# Fitting a minibinder helix to a PIN domain-containing protein

The site on this PIN domain-containing protein poses a mixed chemical problem. Its strands and a neighbouring helix present hydrophobic side chains close to acidic ones, so a binder has to cover the greasy surface without stranding charges away from water.

The target sequence is: MILEHYVLDTATLLALGGHKQVSGLIHVAGRDPTVRLWVPIVCALEAERDRAGIVDYLGILDVLHTLDADYATVHAVAGLHCRGVPFGVGAAVHVTRPTLQRPDGALITTTDPHAYEGLNVPVMDLNQ

The starting minibinder, 67 residues long, is: SYRASFGSPRAAFRFRWVFHRLLRAAREAAGGDVSDEELERLIDESQEEPARRLRAEGYEVTLRRVN

Structure prediction before any mutation:
Amino acid sequence: MILEHYVLDTATLLALGGHKQVSGLIHVAGRDPTVRLWVPIVCALEAERDRAGIVDYLGILDVLHTLDADYATVHAVAGLHCRGVPFGVGAAVHVTRPTLQRPDGALITTTDPHAYEGLNVPVMDLNQ
Amino acid sequence: SYRASFGSPRAAFRFRWVFHRLLRAAREAAGGDVSDEELERLIDESQEEPARRLRAEGYEVTLRRVN
């Protein structure tokens, strides 16, 4: 079974509950066990700052898998932050890298693809 | 360039997954930094194989070349 790994970034989390393509991704993941949806903890915190209650809402969506921020994540995010990259964008970028858990990496899904310009990572624009 | 259309939401997400994996590999093989013109070429080249694979799996996928 080959898994498809998608990352829900801060902008996508803020669009939960109302955006057709975001709802479509969640629906597909609920029906297809090869689709894996990841939420970086940094993105969840950013979304909560901007929309109170979103962390509670994430907790009831069983298809979402949260990713803790280990030191390697924090180090990578801090490095990108020094270049003007927001924490959540940097966290999503870090998740795209191949790992033992995700040997083929992950694909960022976002409603704000401009946030990733110049970062040389694959991005799916959910508004298209 | 290509414009893709799909017979289902599942086909659209699977196509994008395969496409972006292939595009990432192509960009890495080119050394990471590519011009906008080279990127457009890699994007076009990276769409043909995912469409072929999805059709072989029974998905409806149409690639239409646009200029």

However plausible they look, the structures and binding effects here are all computed, and none is measured.

## Variant 1: W17H and R21Y

On the binder's first helix, Trp17 lies against target Glu4, His5, Ala106 and Leu107, while Arg21 forms a salt bridge with target Asp104. The W17H, R21Y variant is predicted to engage the target far less strongly than the starting design. No reliable pose emerges. A smaller ring and a lost charge could each contribute.

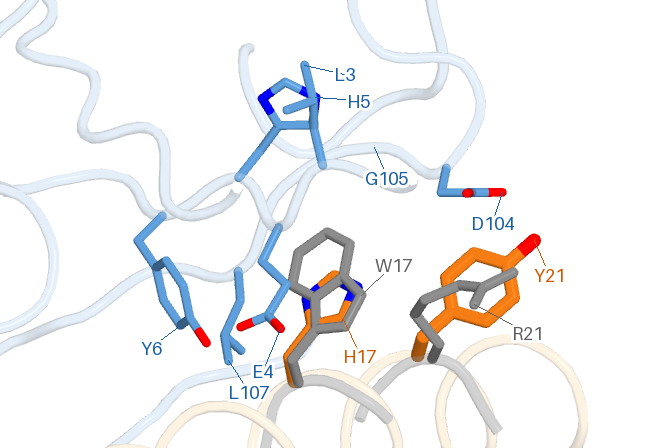
W17H and R21Y laid onto the earlier pose, with old side chains gray, new ones orange, and target residues, including Glu4, Asp104 and Leu107, blue. Throughout, dashed lines are the polar contacts of just the one model drawn; the text goes by what most predictions agree on, which may be fewer bonds.

## Variant 2: R10L and W17H

Binder Arg10 pairs with target Glu4 and Asp32, hydrogen-bonds to Thr34 and touches Val35. With the running best as the baseline, R10L together with W17H sharply lowers predicted affinity. The pose is again uncertain. The recurrence of W17H suggests that the indole matters, but neither variant isolates it.

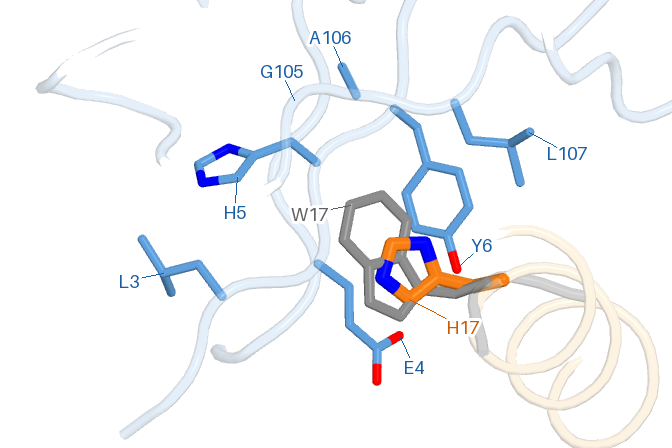
W17H beside target Glu4, His5, Ala106 and Leu107.

## Variant 3: R27Y

Farther along the first helix, binder Arg27 makes no lasting contact with the target. In silico, R27Y should lower affinity. The variant cannot be placed with confidence, and the contacts do not explain the loss.

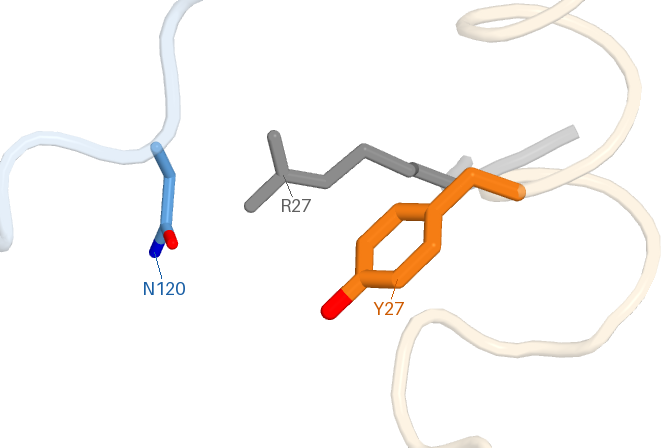
R27Y with target Asn120.

## Variant 4: R16V and R21F

Binder Arg16 rests on target Met124 and hydrogen-bonds to the Gln128 backbone, while binder Arg21 pairs with Asp104. Built from the running best, the R16V, R21F variant is predicted to be much the weaker binder. It has no dependable pose. Neither new side chain can make those polar contacts, a plausible cost that cannot be divided between the mutations.

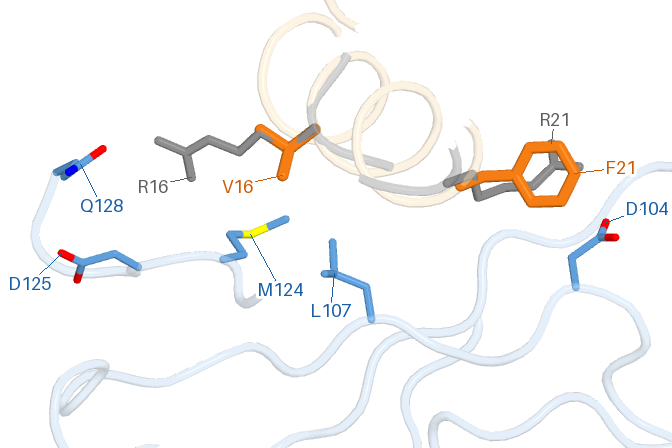
R16V and R21F with target Asp104, Met124 and Gln128.

## Variant 5: A12M

Ala12, in the binder's first helix, has no steady partner on the target. The A12M variant is predicted to engage the target more strongly than the running best, and takes its place. Met12 only grazes target Gln21. Elsewhere, binder Trp17 now touches target Asp104, and binder His20 and Arg24 hydrogen-bond to that residue's backbone, while Arg14 and Arg24 give up packing against target Glu4 and Pro122, respectively. The benefit may come from the helix settling differently.

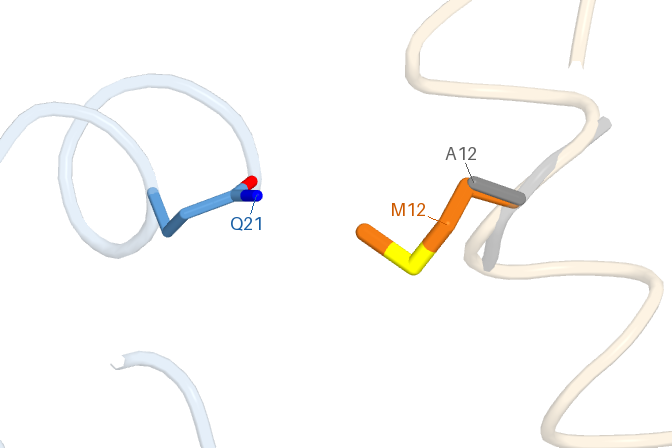
A12M near target Gln21.

## Variant 6: R10H

Binder Arg10 ties together target Glu4, Asp32 and Thr34. Against the running best, which now carries Met12, R10H greatly lowers predicted affinity. His10 touches target Val28 and Asp32 but makes none of the former polar links, and binder Trp17 and His20 lose their contacts with Asp104. Histidine, short and mostly neutral, is probably a poor partner for this acidic patch.

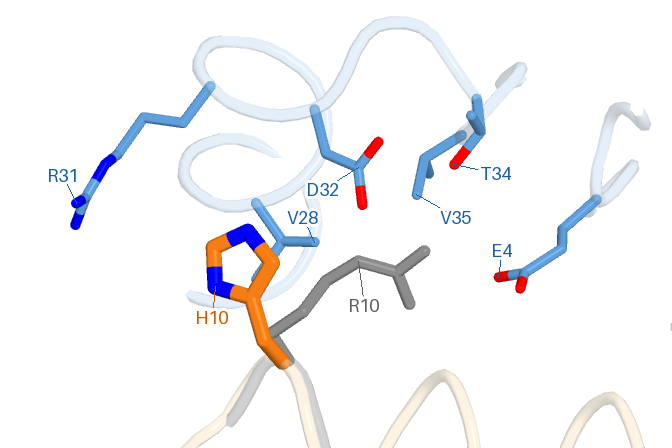
R10H among target Glu4, Val28, Asp32 and Thr34.

## Variant 7: H20K

Binder His20 sits against target Leu107 and hydrogen-bonds to the Asp104 backbone. In silico, H20K should lower affinity steeply. No trustworthy pose results, but a flexible, charged lysine may be unable to replace a compact ring that both packs and hydrogen-bonds.

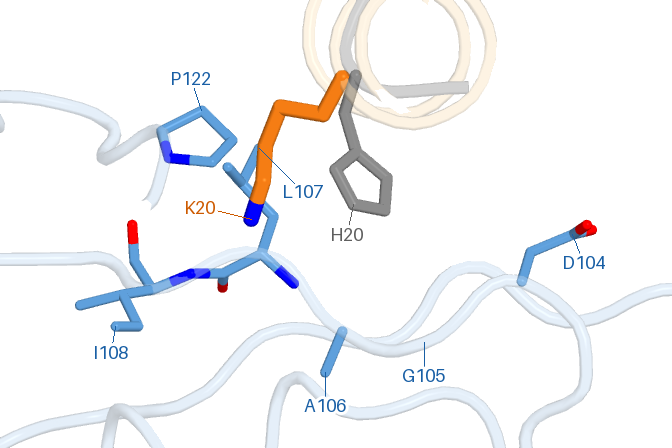
H20K laid onto the earlier pose, near target Asp104, Leu107 and Pro122.

## Variant 8: F13R

Binder Phe13 lies on target Gly24, Leu25, Val28 and Met124, and makes a backbone hydrogen bond to Tyr6. The F13R variant, built from the running best, is predicted to be by far the weaker binder. Its pose is unresolved, though burying a charge on this nonpolar surface is likely to be costly.

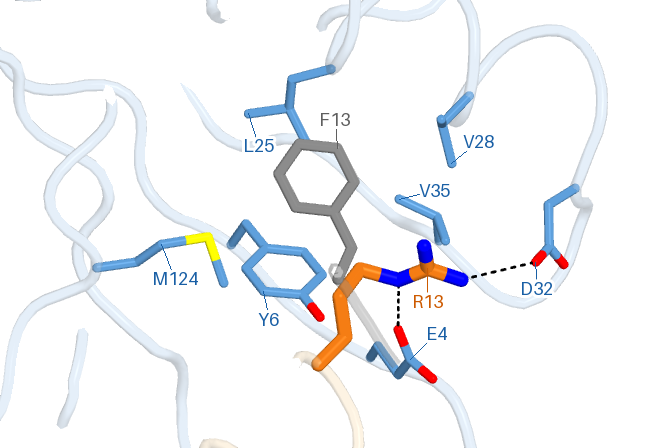
F13R among target Tyr6, Leu25, Val28 and Met124.

## Variant 9: R16H

In the running best, binder Arg16 simply leans on target Met124. The R16H variant is predicted to engage the target more strongly, and the mutation is carried forward. His16 keeps that contact, binder Met12 now packs against target Gln21 and Met124, and binder Phe13 trades target Gly24 for packing against Tyr6. The compact ring may let its neighbours seat more closely.

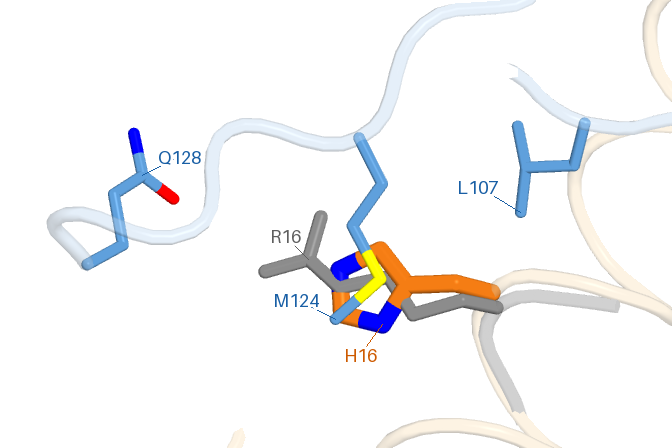
R16H near target Leu107, Met124 and Gln128.

## Variant 10: R21Q and P50A

Binder Arg21 still pairs with target Asp104, whereas Pro50, in the binder's second helix, has no persistent target contact. With the running best as the baseline, R21Q with P50A greatly raises predicted affinity, and both are kept. Binder Gln21 hydrogen-bonds to the Asp104 backbone, and binder Arg24 takes over the salt bridge. Removing a proline may also steady the second helix, so neither mutation can claim the gain alone.

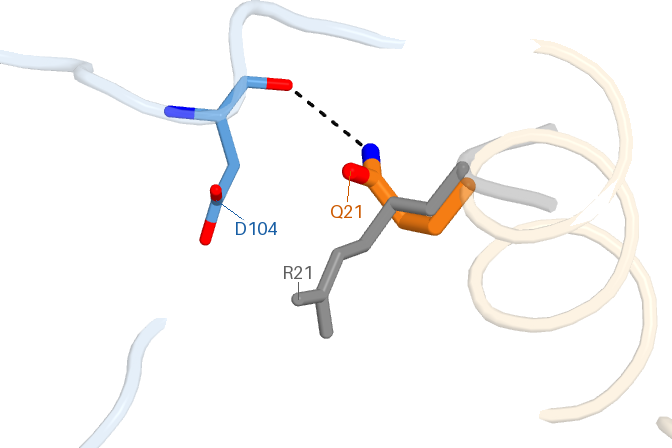
R21Q beside target Asp104.

## Variant 11: R10P and F13I

Binder Arg10 holds the acidic patch, and Phe13 now contacts target Tyr6, Leu25, Met124 and Leu126. In silico, R10P with F13I should lower affinity drastically. Pro10 touches only target Val28. Ile13 retains Tyr6 and Leu25 and adds Val28, but misses Met124 and Leu126. Lost charge, reduced hydrophobic reach and proline's backbone constraints could all contribute.

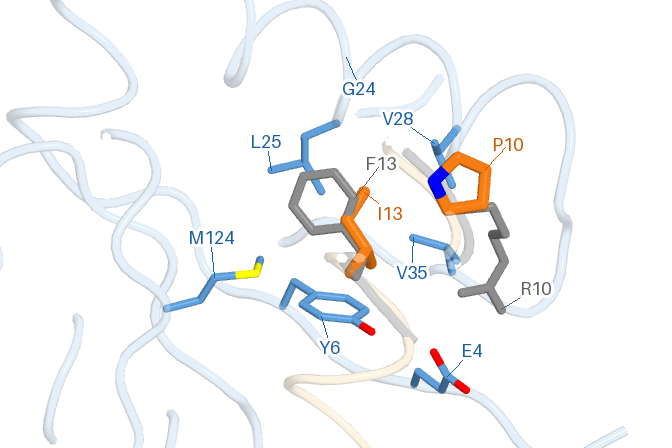
R10P and F13I with target Glu4, Tyr6, Val28 and Met124.

## Variant 12: P9W

Binder Pro9, early in the first helix, just brushes target Val28. Built from the running best, the P9W variant is predicted to be neither appreciably stronger nor weaker, and is not retained. Trp9 reaches target Lys20, Gln21 and Gly24, but binder Met12 loses target Gln21 and binder Arg24 loses its salt bridge. Gains and losses may cancel.

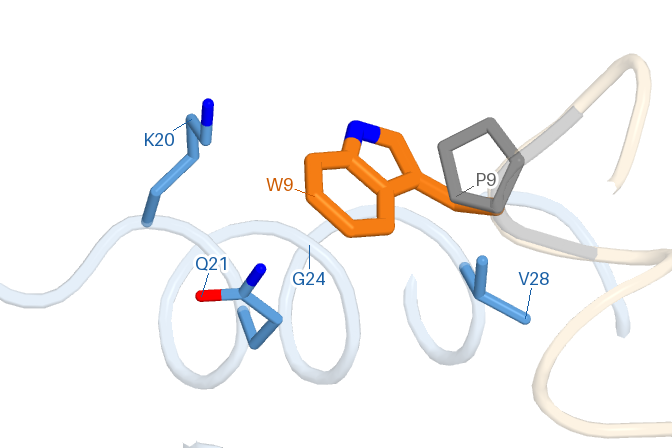
P9W with target Lys20, Gln21, Gly24 and Val28.

## Variant 13: R14K

Binder Arg14 forms a salt bridge with target Glu4. The R14K variant is predicted to engage the target about as strongly as the running best, so arginine stays. Lys14 only skims target Glu4 and Tyr6, while binder Trp17 gains contact with Tyr6. This salt bridge seems dispensable, perhaps because binder Arg10 also pairs with Glu4.

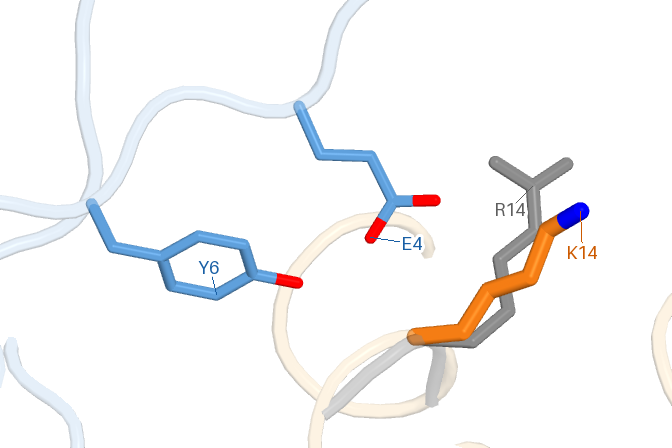
R14K beside target Glu4 and Tyr6.

## Variant 14: R10V

Besides its polar links, binder Arg10 lies against target Val28 and Val35. Relative to the running best, R10V lowers predicted affinity. Val10 keeps only Val28, but binder Arg14 now reaches target Asp32 and Thr34. That substitution of roles may explain why the loss is milder than with histidine.

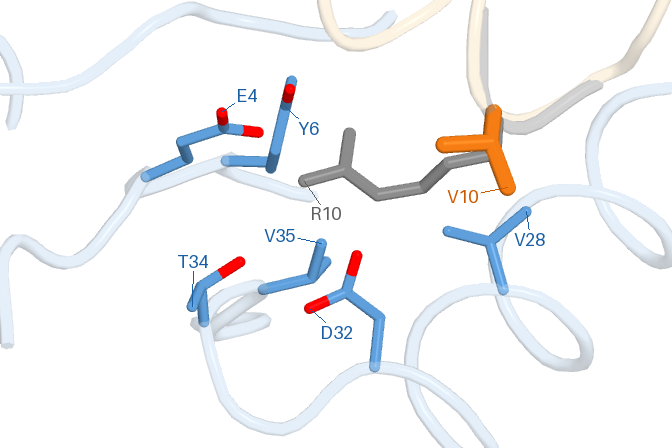
R10V among target Glu4, Val28, Asp32 and Thr34.

## Variant 15: R10K

The guanidinium of binder Arg10 spans target Glu4, Asp32 and Thr34. In silico, R10K should lower affinity. Lys10 retains target Val28 and the Asp32 salt bridge but misses Glu4, Thr34 and Val35, and binder Arg24 no longer pairs with Asp104. Charge alone apparently cannot replace arginine's broad hydrogen-bonding group.

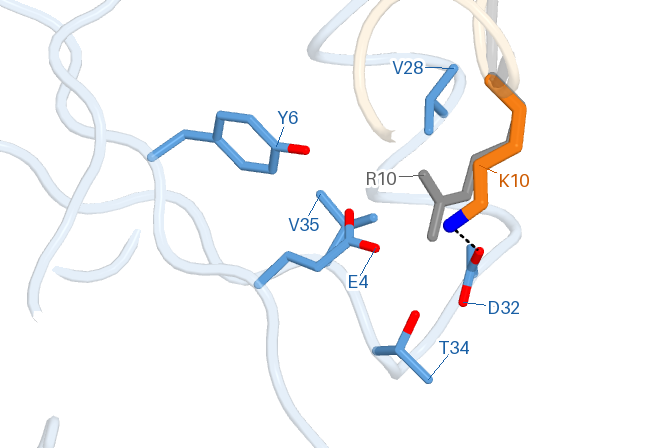
R10K with target Glu4, Val28, Asp32 and Thr34.

## Variant 16: F13W

Binder Phe13 nestles among target Tyr6, Leu25, Met124 and Leu126. Built from the running best, the F13W variant is predicted to be much the weaker binder. Trp13 gains target Gly24 and Val28 and loses Leu126. Meanwhile binder Arg10 leaves Val28, and binder Met12 leaves target Gln21 and Met124. The larger ring probably displaces its neighbours.

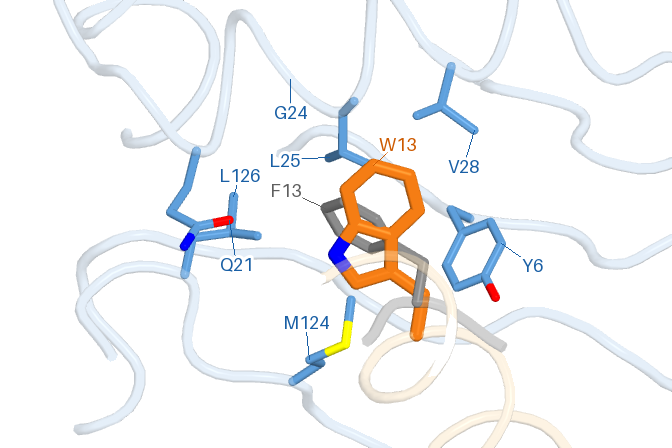
F13W among target Tyr6, Gly24, Leu25, Val28 and Met124.

## What this target wants from a binder

The best design overall carries A12M, R16H, R21Q and P50A. Its interface is modelled with confidence, and it is predicted to bind far better than the start.

Its sequence is: SYRASFGSPRAMFRFHWVFHQLLRAAREAAGGDVSDEELERLIDESQEEAARRLRAEGYEVTLRRVN

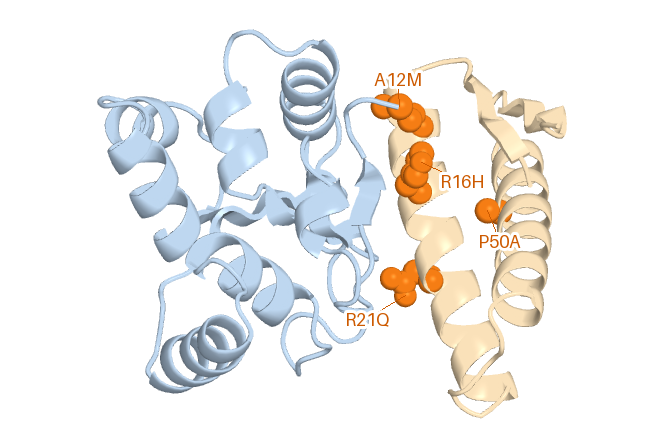
The whole final complex, with the target pale blue, the binder pale orange and side chains that differ from the start as orange spheres.

The predictions favor an interface carried by the binder's first helix. Position 10 does best with arginine, spanning target Glu4, Asp32 and Thr34. Position 13 prefers phenylalanine on the hydrophobic patch, flanked by Met12 and a compact His16 against target Met124. Binder Trp17 and His20 cover target Leu107, although the case for tryptophan rests on paired mutations. At target Asp104, the favored arrangement has binder Gln21 on the backbone and Arg24 on the carboxylate, accompanied by Ala50 in the second helix.

Binder positions 9 and 14 tolerate the changes tried, without predicted gain. The predictions argue against shortening or neutralizing Arg10, adding charge or bulk at position 13, and placing lysine at 20 or tyrosine at 27.